# Nanobody replacements against acyl carrier protein

The binder covered a surface of acyl carrier protein where a largely hydrophobic helix lay beside a loop and a short acidic stretch.

Target sequence: MNDSNLLAEITSIVRQAGRIPNQLVVTAESRMVEDLNIDSLDLVNVVLKVQDHFDVVIDDEDMPNLRRVSDLAAFVAERRGSAAA

Starting nanobody: QVQLQESGGGLVQPGGSLRLSCAASGLPISVFNIGWFRQAPGKEREFVAMIRALSGRTDYADSVKGRFTISRDNGKNTVYLQMDSLKPEDTAVYYCAAVLALHFLNPDESSFDSWGQGTQVTVSS

Computed backbone of the complex, before any changes:
Amino acid sequence: MNDSNLLAEITSIVRQAGRIPNQLVVTAESRMVEDLNIDSLDLVNVVLKVQDHFDVVIDDEDMPNLRRVSDLAAFVAERRGSAAA
Amino acid sequence: QVQLQESGGGLVQPGGSLRLSCAASGLPISVFNIGWFRQAPGKEREFVAMIRALSGRTDYADSVKGRFTISRDNGKNTVYLQMDSLKPEDTAVYYCAAVLALHFLNPDESSFDSWGQGTQVTVSS
């Protein structure tokens, strides 16, 4: 798995599905709700798009652990690594 | 902001089948956990079935397991409740309900914040 490409793809999904203003900086450390002001509806859409793009399943019990952009990337990396086995 | 409209209710004989539809408008059904509840005359509203948006997992009340099936069609923005082997005890007004898929969901009516108007199902010989 290529971590830099994965983080870049996750960041792009967060910007697009989260409807982030162009002037707002998004980093791996950005908290999706607190820093990026993503509302509840947009957050569900971000999660759904990540599921579809990477073919992974995210359940409602996973949601509390997915606070930062990097958390999404790590989650996907772990699931793709496991699936590849 | 999501609006829900139930349909498919009616009068059916014991042992018969009905398919209820819960059509969503305003927002895509794909972002919601959806549940079906029912209320018989003189009784409290009770949980029937639900389907989770993220995982797709379904849950059923014991009284309907094996007879009812909940399903979702995101392309039609609709959730269905297939009801087979209907009994007089299934007579009730059936409501669909929605809540955004953000947190762990318990199968009770307090978990849902958007509700349809209901559709009557009557099982009578």
């Amino acid at each position: 798995m290529n971590d830099s490409n994965l983080l870049a793809e996750i960041t792009s999904i967060v910007r697009q599905a989260g409807r982030i203003p162009n002037q707002l900086v998004v980093t791996a450390e950005s908290r999706m709700v607190e820093d990026l002001n993503i509302d509840s509806l947009d957050l569900v859409n971000v999660v759904l798009k990540v599921q579809d793009h990477f073919d992974v399943v995210i359940d409602d019990e996973d949601m509390p652990n997915l606070r930062r952009v990097s958390d999404l990337a790590a989650f996907v990396a772990e699931r793709r690594g496991s699936a590849a086995a | 902001q999501v609006q829900l409209q139930e349909s498919g209710g009616g009068l059916v004989q014991p042992g018969g089948s009905l398919r209820l539809s819960c059509a969503a408008s305003g927002l895509p059904i794909s972002v919601f956990n959806i549940g079906w509840f029912r209320q018989a005359p003189g009784k409290e509203r009770e949980f029937v079935a639900m389907i989770r948006a993220l995982s797709g997992r379904t849950d059923y009340a014991d009284s309907v397991k094996g007879r009812f099936t909940i399903s979702r069609d995101n392309g039609k923005n609709t959730v269905y409740l297939q009801m087979d082997s209907l009994k007089p005890e299934d007579t009730a007004v059936y409501y669909c309900a929605a809540v955004l898929a953000l947190h762990f969901l318990n199968p009770d009516e307090s978990s849902f914040d958007s509700w349809g108007q209901g559709t009557q199902v009557t099982v009578s010989s």

Numbering is sequential along each chain, not an antibody scheme. All structures and outcomes here came from computation, and none from measurement.

At the start, binder V31 (CDR1), L54 (CDR2), and L100 and L102 (CDR3) lay along the helix. Binder R52, S55, F104 and L105 met the target's acidic stretch, D59 to E61. Every replacement below was made in the binder, on the running best.

## 1. V31Y

V31 rested against target L41 and V44. The mutant bearing V31Y was predicted to outperform the starting design and became the running best. Tyrosine kept both contacts, reached target N45 and L48, and hydrogen-bonded to N45. Its ring and polar tip probably suited this mixed surface.

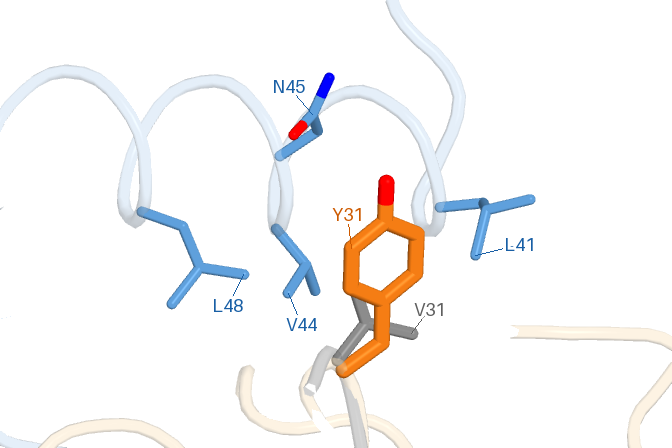
V31Y with target L41, V44, N45 and L48, showing the old side chain in gray, the new in orange and the target's residues in blue. Throughout, dashed lines are the polar contacts of just the one model drawn; the description keeps to bonds found in a majority of the models.

## 2. S55A and A101S

S55 hydrogen-bonded to target D59, and A101 grazed target V44. Compared with the running best, this mutant showed a large loss of predicted affinity. A55 touched D59 without the bond, S101 only brushed target V44 and D60, and binder L54 lost target L48 and I58. The missing hydroxyl was a plausible cause, but the replacements were not separated.

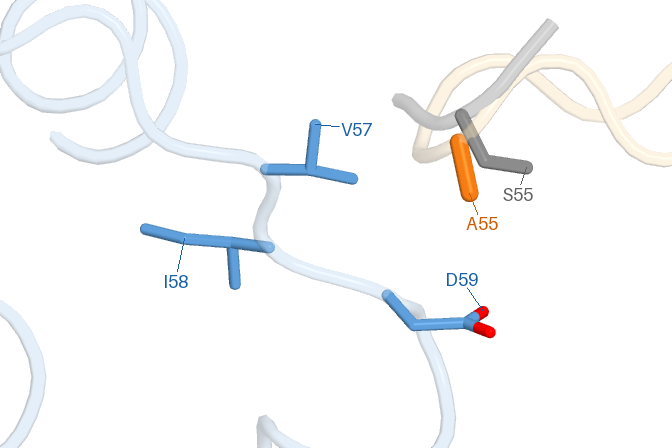
S55A with target V57, I58 and D59.

## 3. A101L

A101 made only glancing contact with target V44. The A101L change seemed to hurt modelled binding. Leucine settled against target S40 and V44, but binder L102 lost target S40 and L43, and binder L27 lost target L41. The extra bulk may have displaced its neighbours.

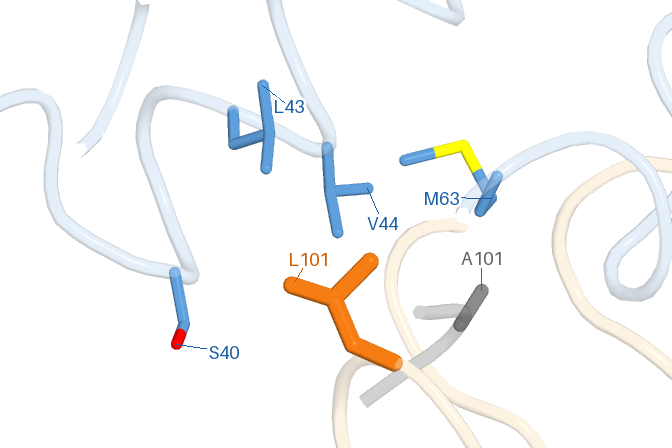
A101L with target S40, L43, V44 and M63.

## 4. L105H

In the running best, L105 just reached target D60. Computed binding for L105H was essentially unaltered, and the replacement was not kept. Histidine found no lasting contact, and binder L54 lost target M63. The side chain at 105 appeared to contribute little.

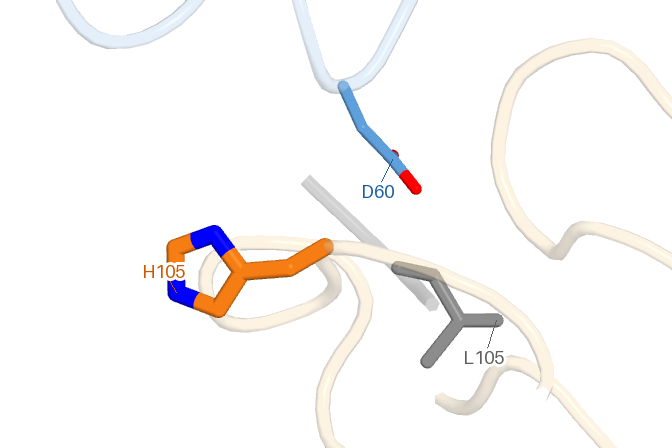
L105H beside target D60.

## 5. Y31Q

Y31 covered target L41, V44, N45 and L48, with a hydrogen bond to N45. Predicted binding worsened with Y31Q. Glutamine preserved the bond but packed against only L41 and V44, suggesting that the bond could not stand in for the ring's wider coverage.

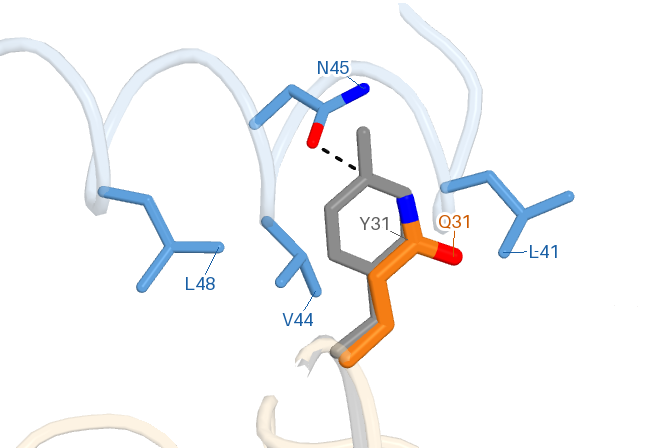
Y31Q with target L41, V44, N45 and L48.

## 6. L27F and L54D

L27 touched target L41, while L54 nestled among target V47, L48, I58 and M63. The mutant bearing both replacements was predicted to fall far below the running best. It could not be placed reliably on the target, so its contacts were unknown. Burying a charge in a hydrophobic patch of an acidic protein was probably costly, although L27F may have contributed.

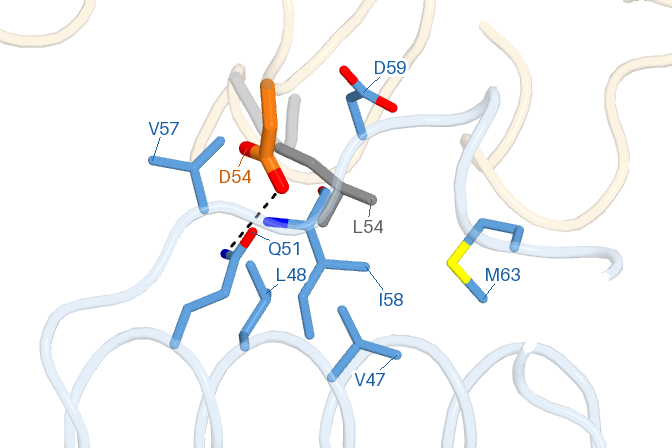
L54D with target V47, L48, Q51, V57, I58, D59 and M63.

## 7. Y31L and A53G

Y31 spanned the helix and bonded to target N45; A53 had no stable contact. Relative to the running best, this mutant lost predicted affinity. Leucine reached only target L41 and V44, and G53 did not engage. The lost tyrosine contacts offered the simplest explanation, though this pair did not isolate them.

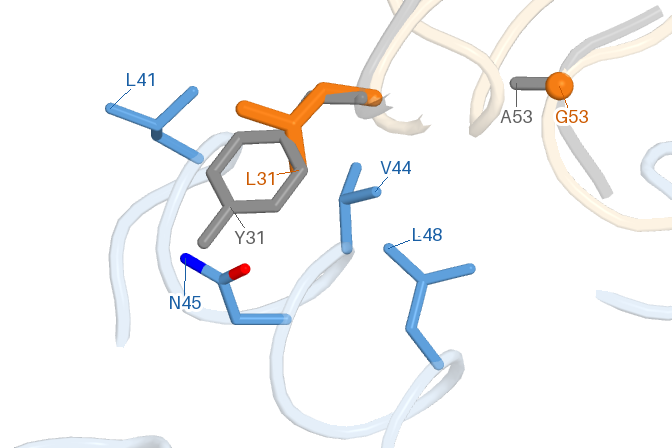
Y31L and A53G with target L41, V44, N45 and L48.

## 8. Y31W

Y31 combined ring packing with its bond to target N45. The Y31W change seemed to hurt modelled binding severely. Tryptophan covered the same target residues without the bond, and binder L27 lost target L41. The missing bond alone hardly explained so large a drop; the bigger ring may also have fitted poorly.

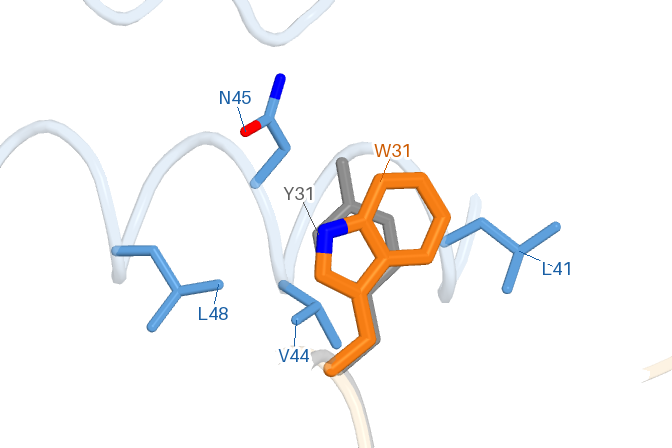
Y31W with target L41, V44, N45 and L48.

## 9. S30V

S30, in CDR1, skimmed target L48. Computed binding for S30V was about the same, and serine stayed. Valine also only skimmed L48, so its added hydrophobic surface apparently went unused. Binder F104 gained contact with target D60, while binder L27 lost target L41.

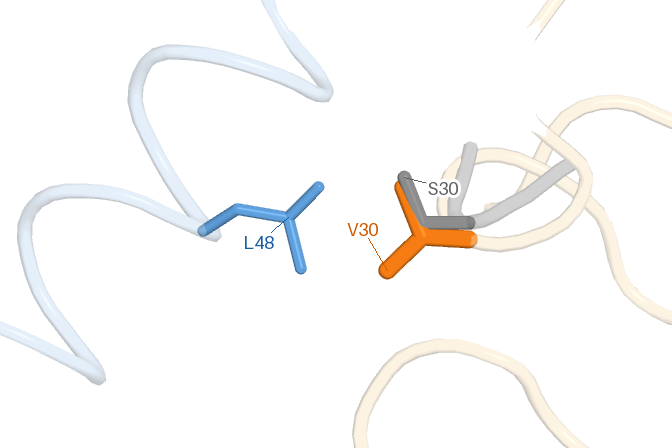
S30V beside target L48.

## 10. Y31K

Y31 lay across target L41, V44, N45 and L48. Predicted binding worsened with Y31K. Lysine retained only V44, and a new backbone bond from binder L102 to target D60 came with packing losses elsewhere. A flexible, charged chain was probably a poor substitute for the ring on this mostly nonpolar patch.

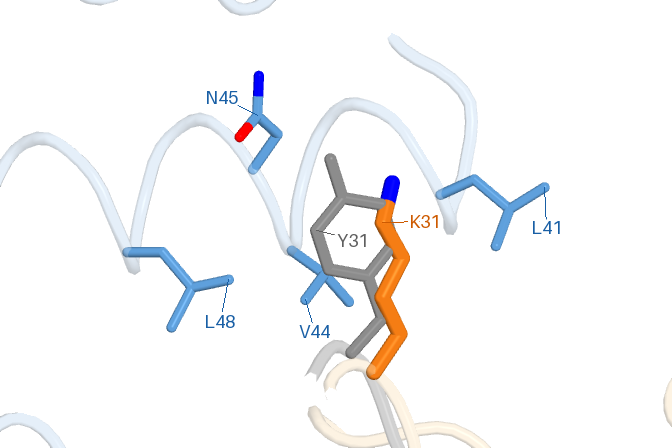
Y31K with target L41, V44, N45 and L48.

## 11. L27R and F104S

L27 leaned on target L41, and F104 lightly touched target D60. The mutant bearing both was predicted to perform like the running best and was not carried forward. Arginine maintained the L41 contact, and S104 formed a backbone-to-backbone hydrogen bond with D60. Neither original side chain seemed essential, although opposing effects could have cancelled.

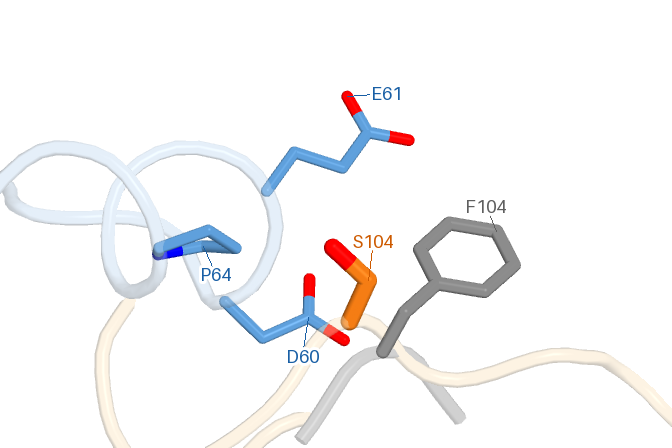
F104S with target D60, E61 and P64.

## 12. S55R

S55 made a hydrogen bond to target D59. Against the running best, the S55R mutant showed a large loss of predicted affinity. Arginine lay against target V57 instead of pairing with D59, and binder L54 and L102 lost target M63 and S40, respectively. A short hydrogen-bonding group apparently fitted here better than a long, positive one.

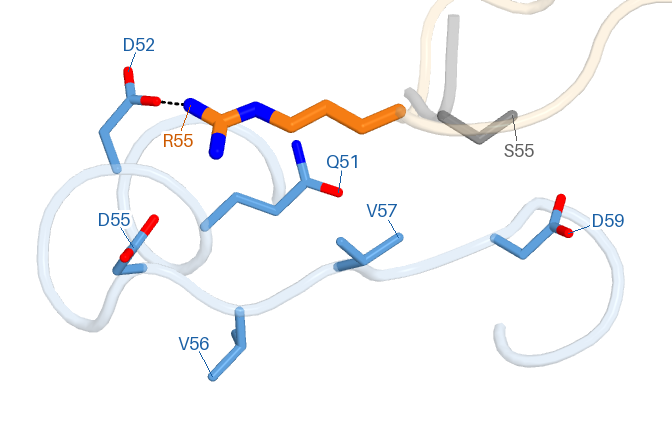
S55R with target Q51, D52, D55, V56, V57 and D59.

## 13. Y31T

Y31 extended past target L41 and V44 to N45 and L48. The Y31T change seemed to hurt modelled binding. Threonine held only L41 and V44, while binder L27 lost target L41 and binder L54 lost target I58. Its hydroxyl probably sat too near the backbone to reach N45.

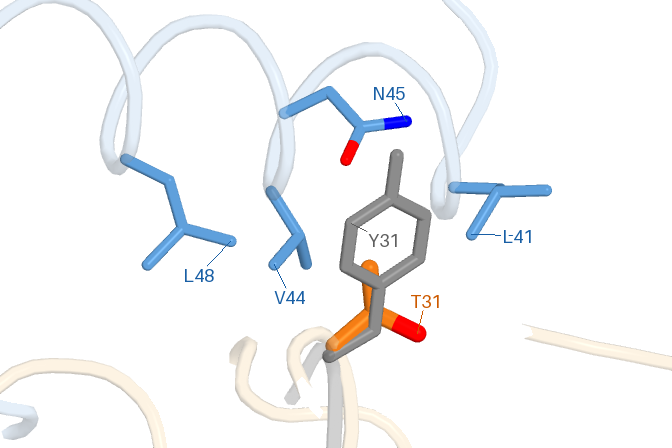
Y31T with target L41, V44, N45 and L48.

## 14. Y31I

Y31 supplied both helix packing and the bond to target N45. Computed binding for Y31I was weaker. Like the original valine, isoleucine touched only target L41 and V44, suggesting that hydrophobicity without tyrosine's reach and hydroxyl was insufficient.

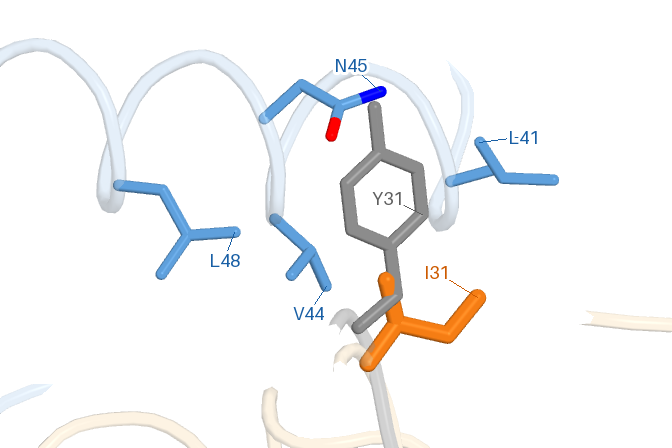
Y31I with target L41, V44, N45 and L48.

## 15. L100S

L100 pressed against target S40, L41 and V44. Predicted binding worsened with L100S. Serine scarcely reached V44. Binder R52 gained a salt bridge to target D59 and binder A101 closed onto V44, but these apparently did not repay the lost hydrophobic cover.

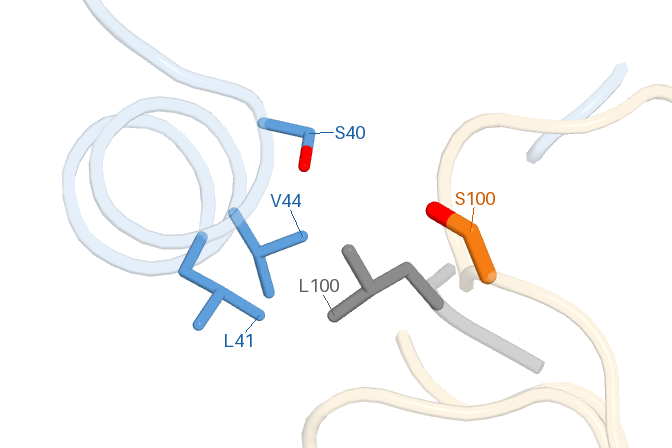
L100S with target S40, L41 and V44.

## 16. L102G

L102 sat against target S40, L43 and V44. The mutant bearing L102G was predicted to outperform the running best, and the replacement was carried forward with V31Y. Glycine gave up that packing but made a backbone hydrogen bond to target D60, while binder A101 settled onto V44. A smaller, more flexible residue may have let CDR3 seat more comfortably.

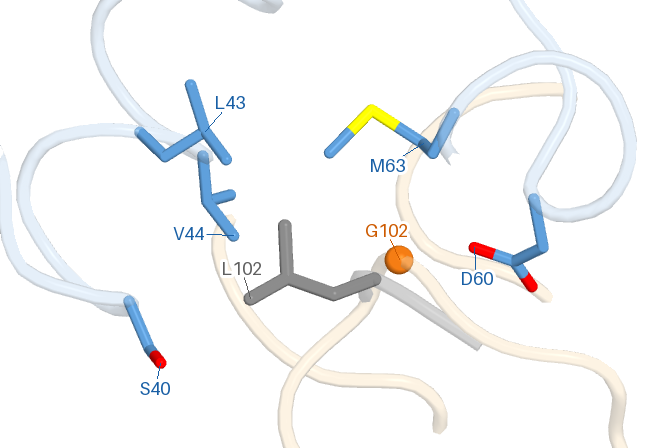
L102G with target S40, L43, V44, D60 and M63.

## 17. S30N and A53G

S30 grazed target L48, and A53 made no consistent contact. Compared with the running best, this mutant gained predicted affinity, and both replacements were kept. N30 packed against L48 and G53 brushed it, although binder A101 eased off target V44. Better coverage of L48 was a possible reason. Neither replacement could be credited alone, and A53G had also appeared in the unfavorable pairing with Y31L.

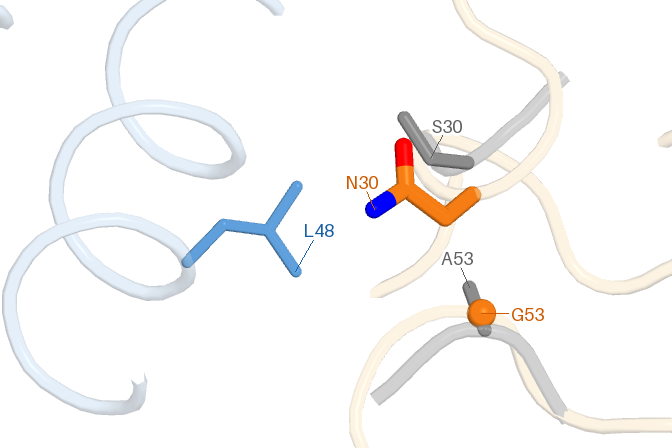
S30N and A53G beside target L48.

## 18. L54I

L54 now contacted target V47, L48 and M63, with a backbone hydrogen bond to target Q51. The L54I change seemed to do little to modelled binding, so leucine stayed. Isoleucine kept V47, L48 and the bond, exchanging M63 for target V44 and I58. The patch appeared to accept either hydrophobic shape.

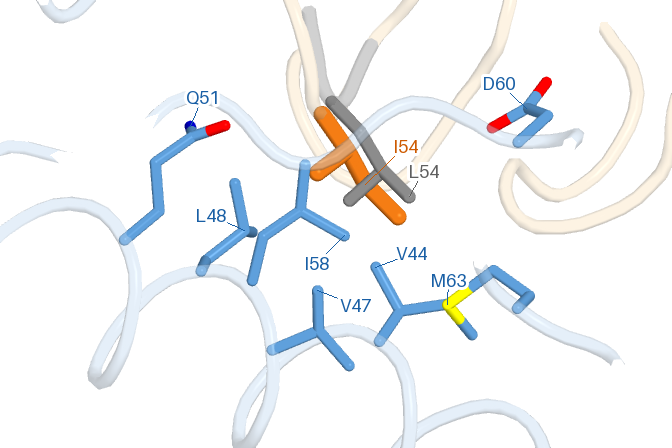
L54I with target V44, V47, L48, Q51, I58, D60 and M63.

## 19. G53K and A101S

G53 had marginal contact with target L48, as did A101 with target V44 and D60. Predicted binding worsened sharply with this pair. No dependable bound arrangement emerged, so contacts could not explain the result. Lysine may have crowded the helix, but A101S had now appeared in two strongly unfavorable mutants and could not be ruled out.

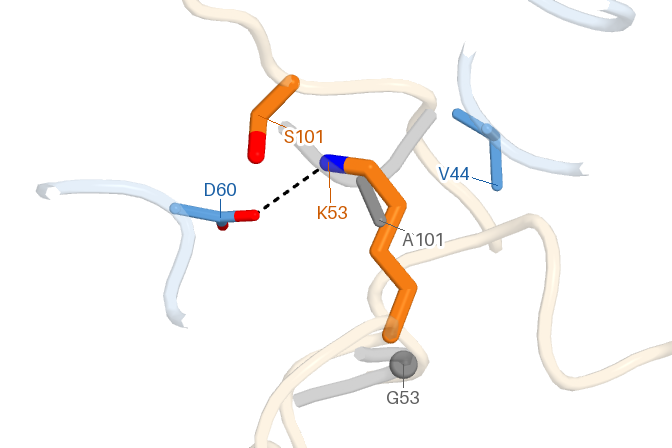
G53K and A101S with target V44 and D60.

## The resulting design

The overall best was mutant 17, carrying S30N, V31Y, A53G and L102G. It was predicted to bind far better than the starting design, with a confidently modelled interface.

Final sequence: QVQLQESGGGLVQPGGSLRLSCAASGLPINYFNIGWFRQAPGKEREFVAMIRGLSGRTDYADSVKGRFTISRDNGKNTVYLQMDSLKPEDTAVYYCAAVLAGHFLNPDESSFDSWGQGTQVTVSS

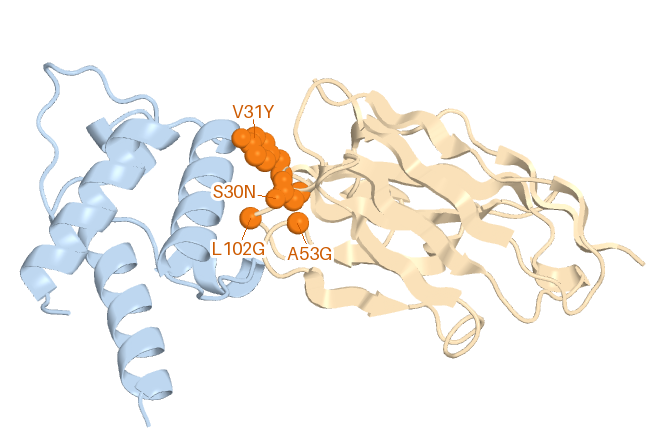
The whole final complex, with the target pale blue, the binder pale orange and side chains that differ from the start as orange spheres.

## What this target wanted

Along the target helix, the predictions favored tyrosine at binder position 31, the only residue tried there that combined broad packing with a hydrogen bond to target N45. They also favored leucine at binder 100 and either leucine or isoleucine at 54. The binder pair N30 and G53 added coverage of target L48.

At the acidic stretch, the predictions favored a small hydrogen-bonding serine at binder 55, facing target D59, and glycine at binder 102, whose backbone bonded to target D60. In the final model, binder N33 also hydrogen-bonded to D60, binder R52 formed a salt bridge with it, and binder R57 paired with target D59 and E61, though these positions were never varied. Binder positions 27, 104 and 105 appeared more tolerant.

The predictions disfavored smaller, charged or bulkier substitutes for binder Y31, arginine at 55, serine at 100 and leucine at 101. Charges at binder 53 or 54 and serine at 101 were also suspect, though seen only in paired replacements. Even on this acidic target, fit and well-placed hydrogen bonds appeared to matter more than added positive charge or bulk.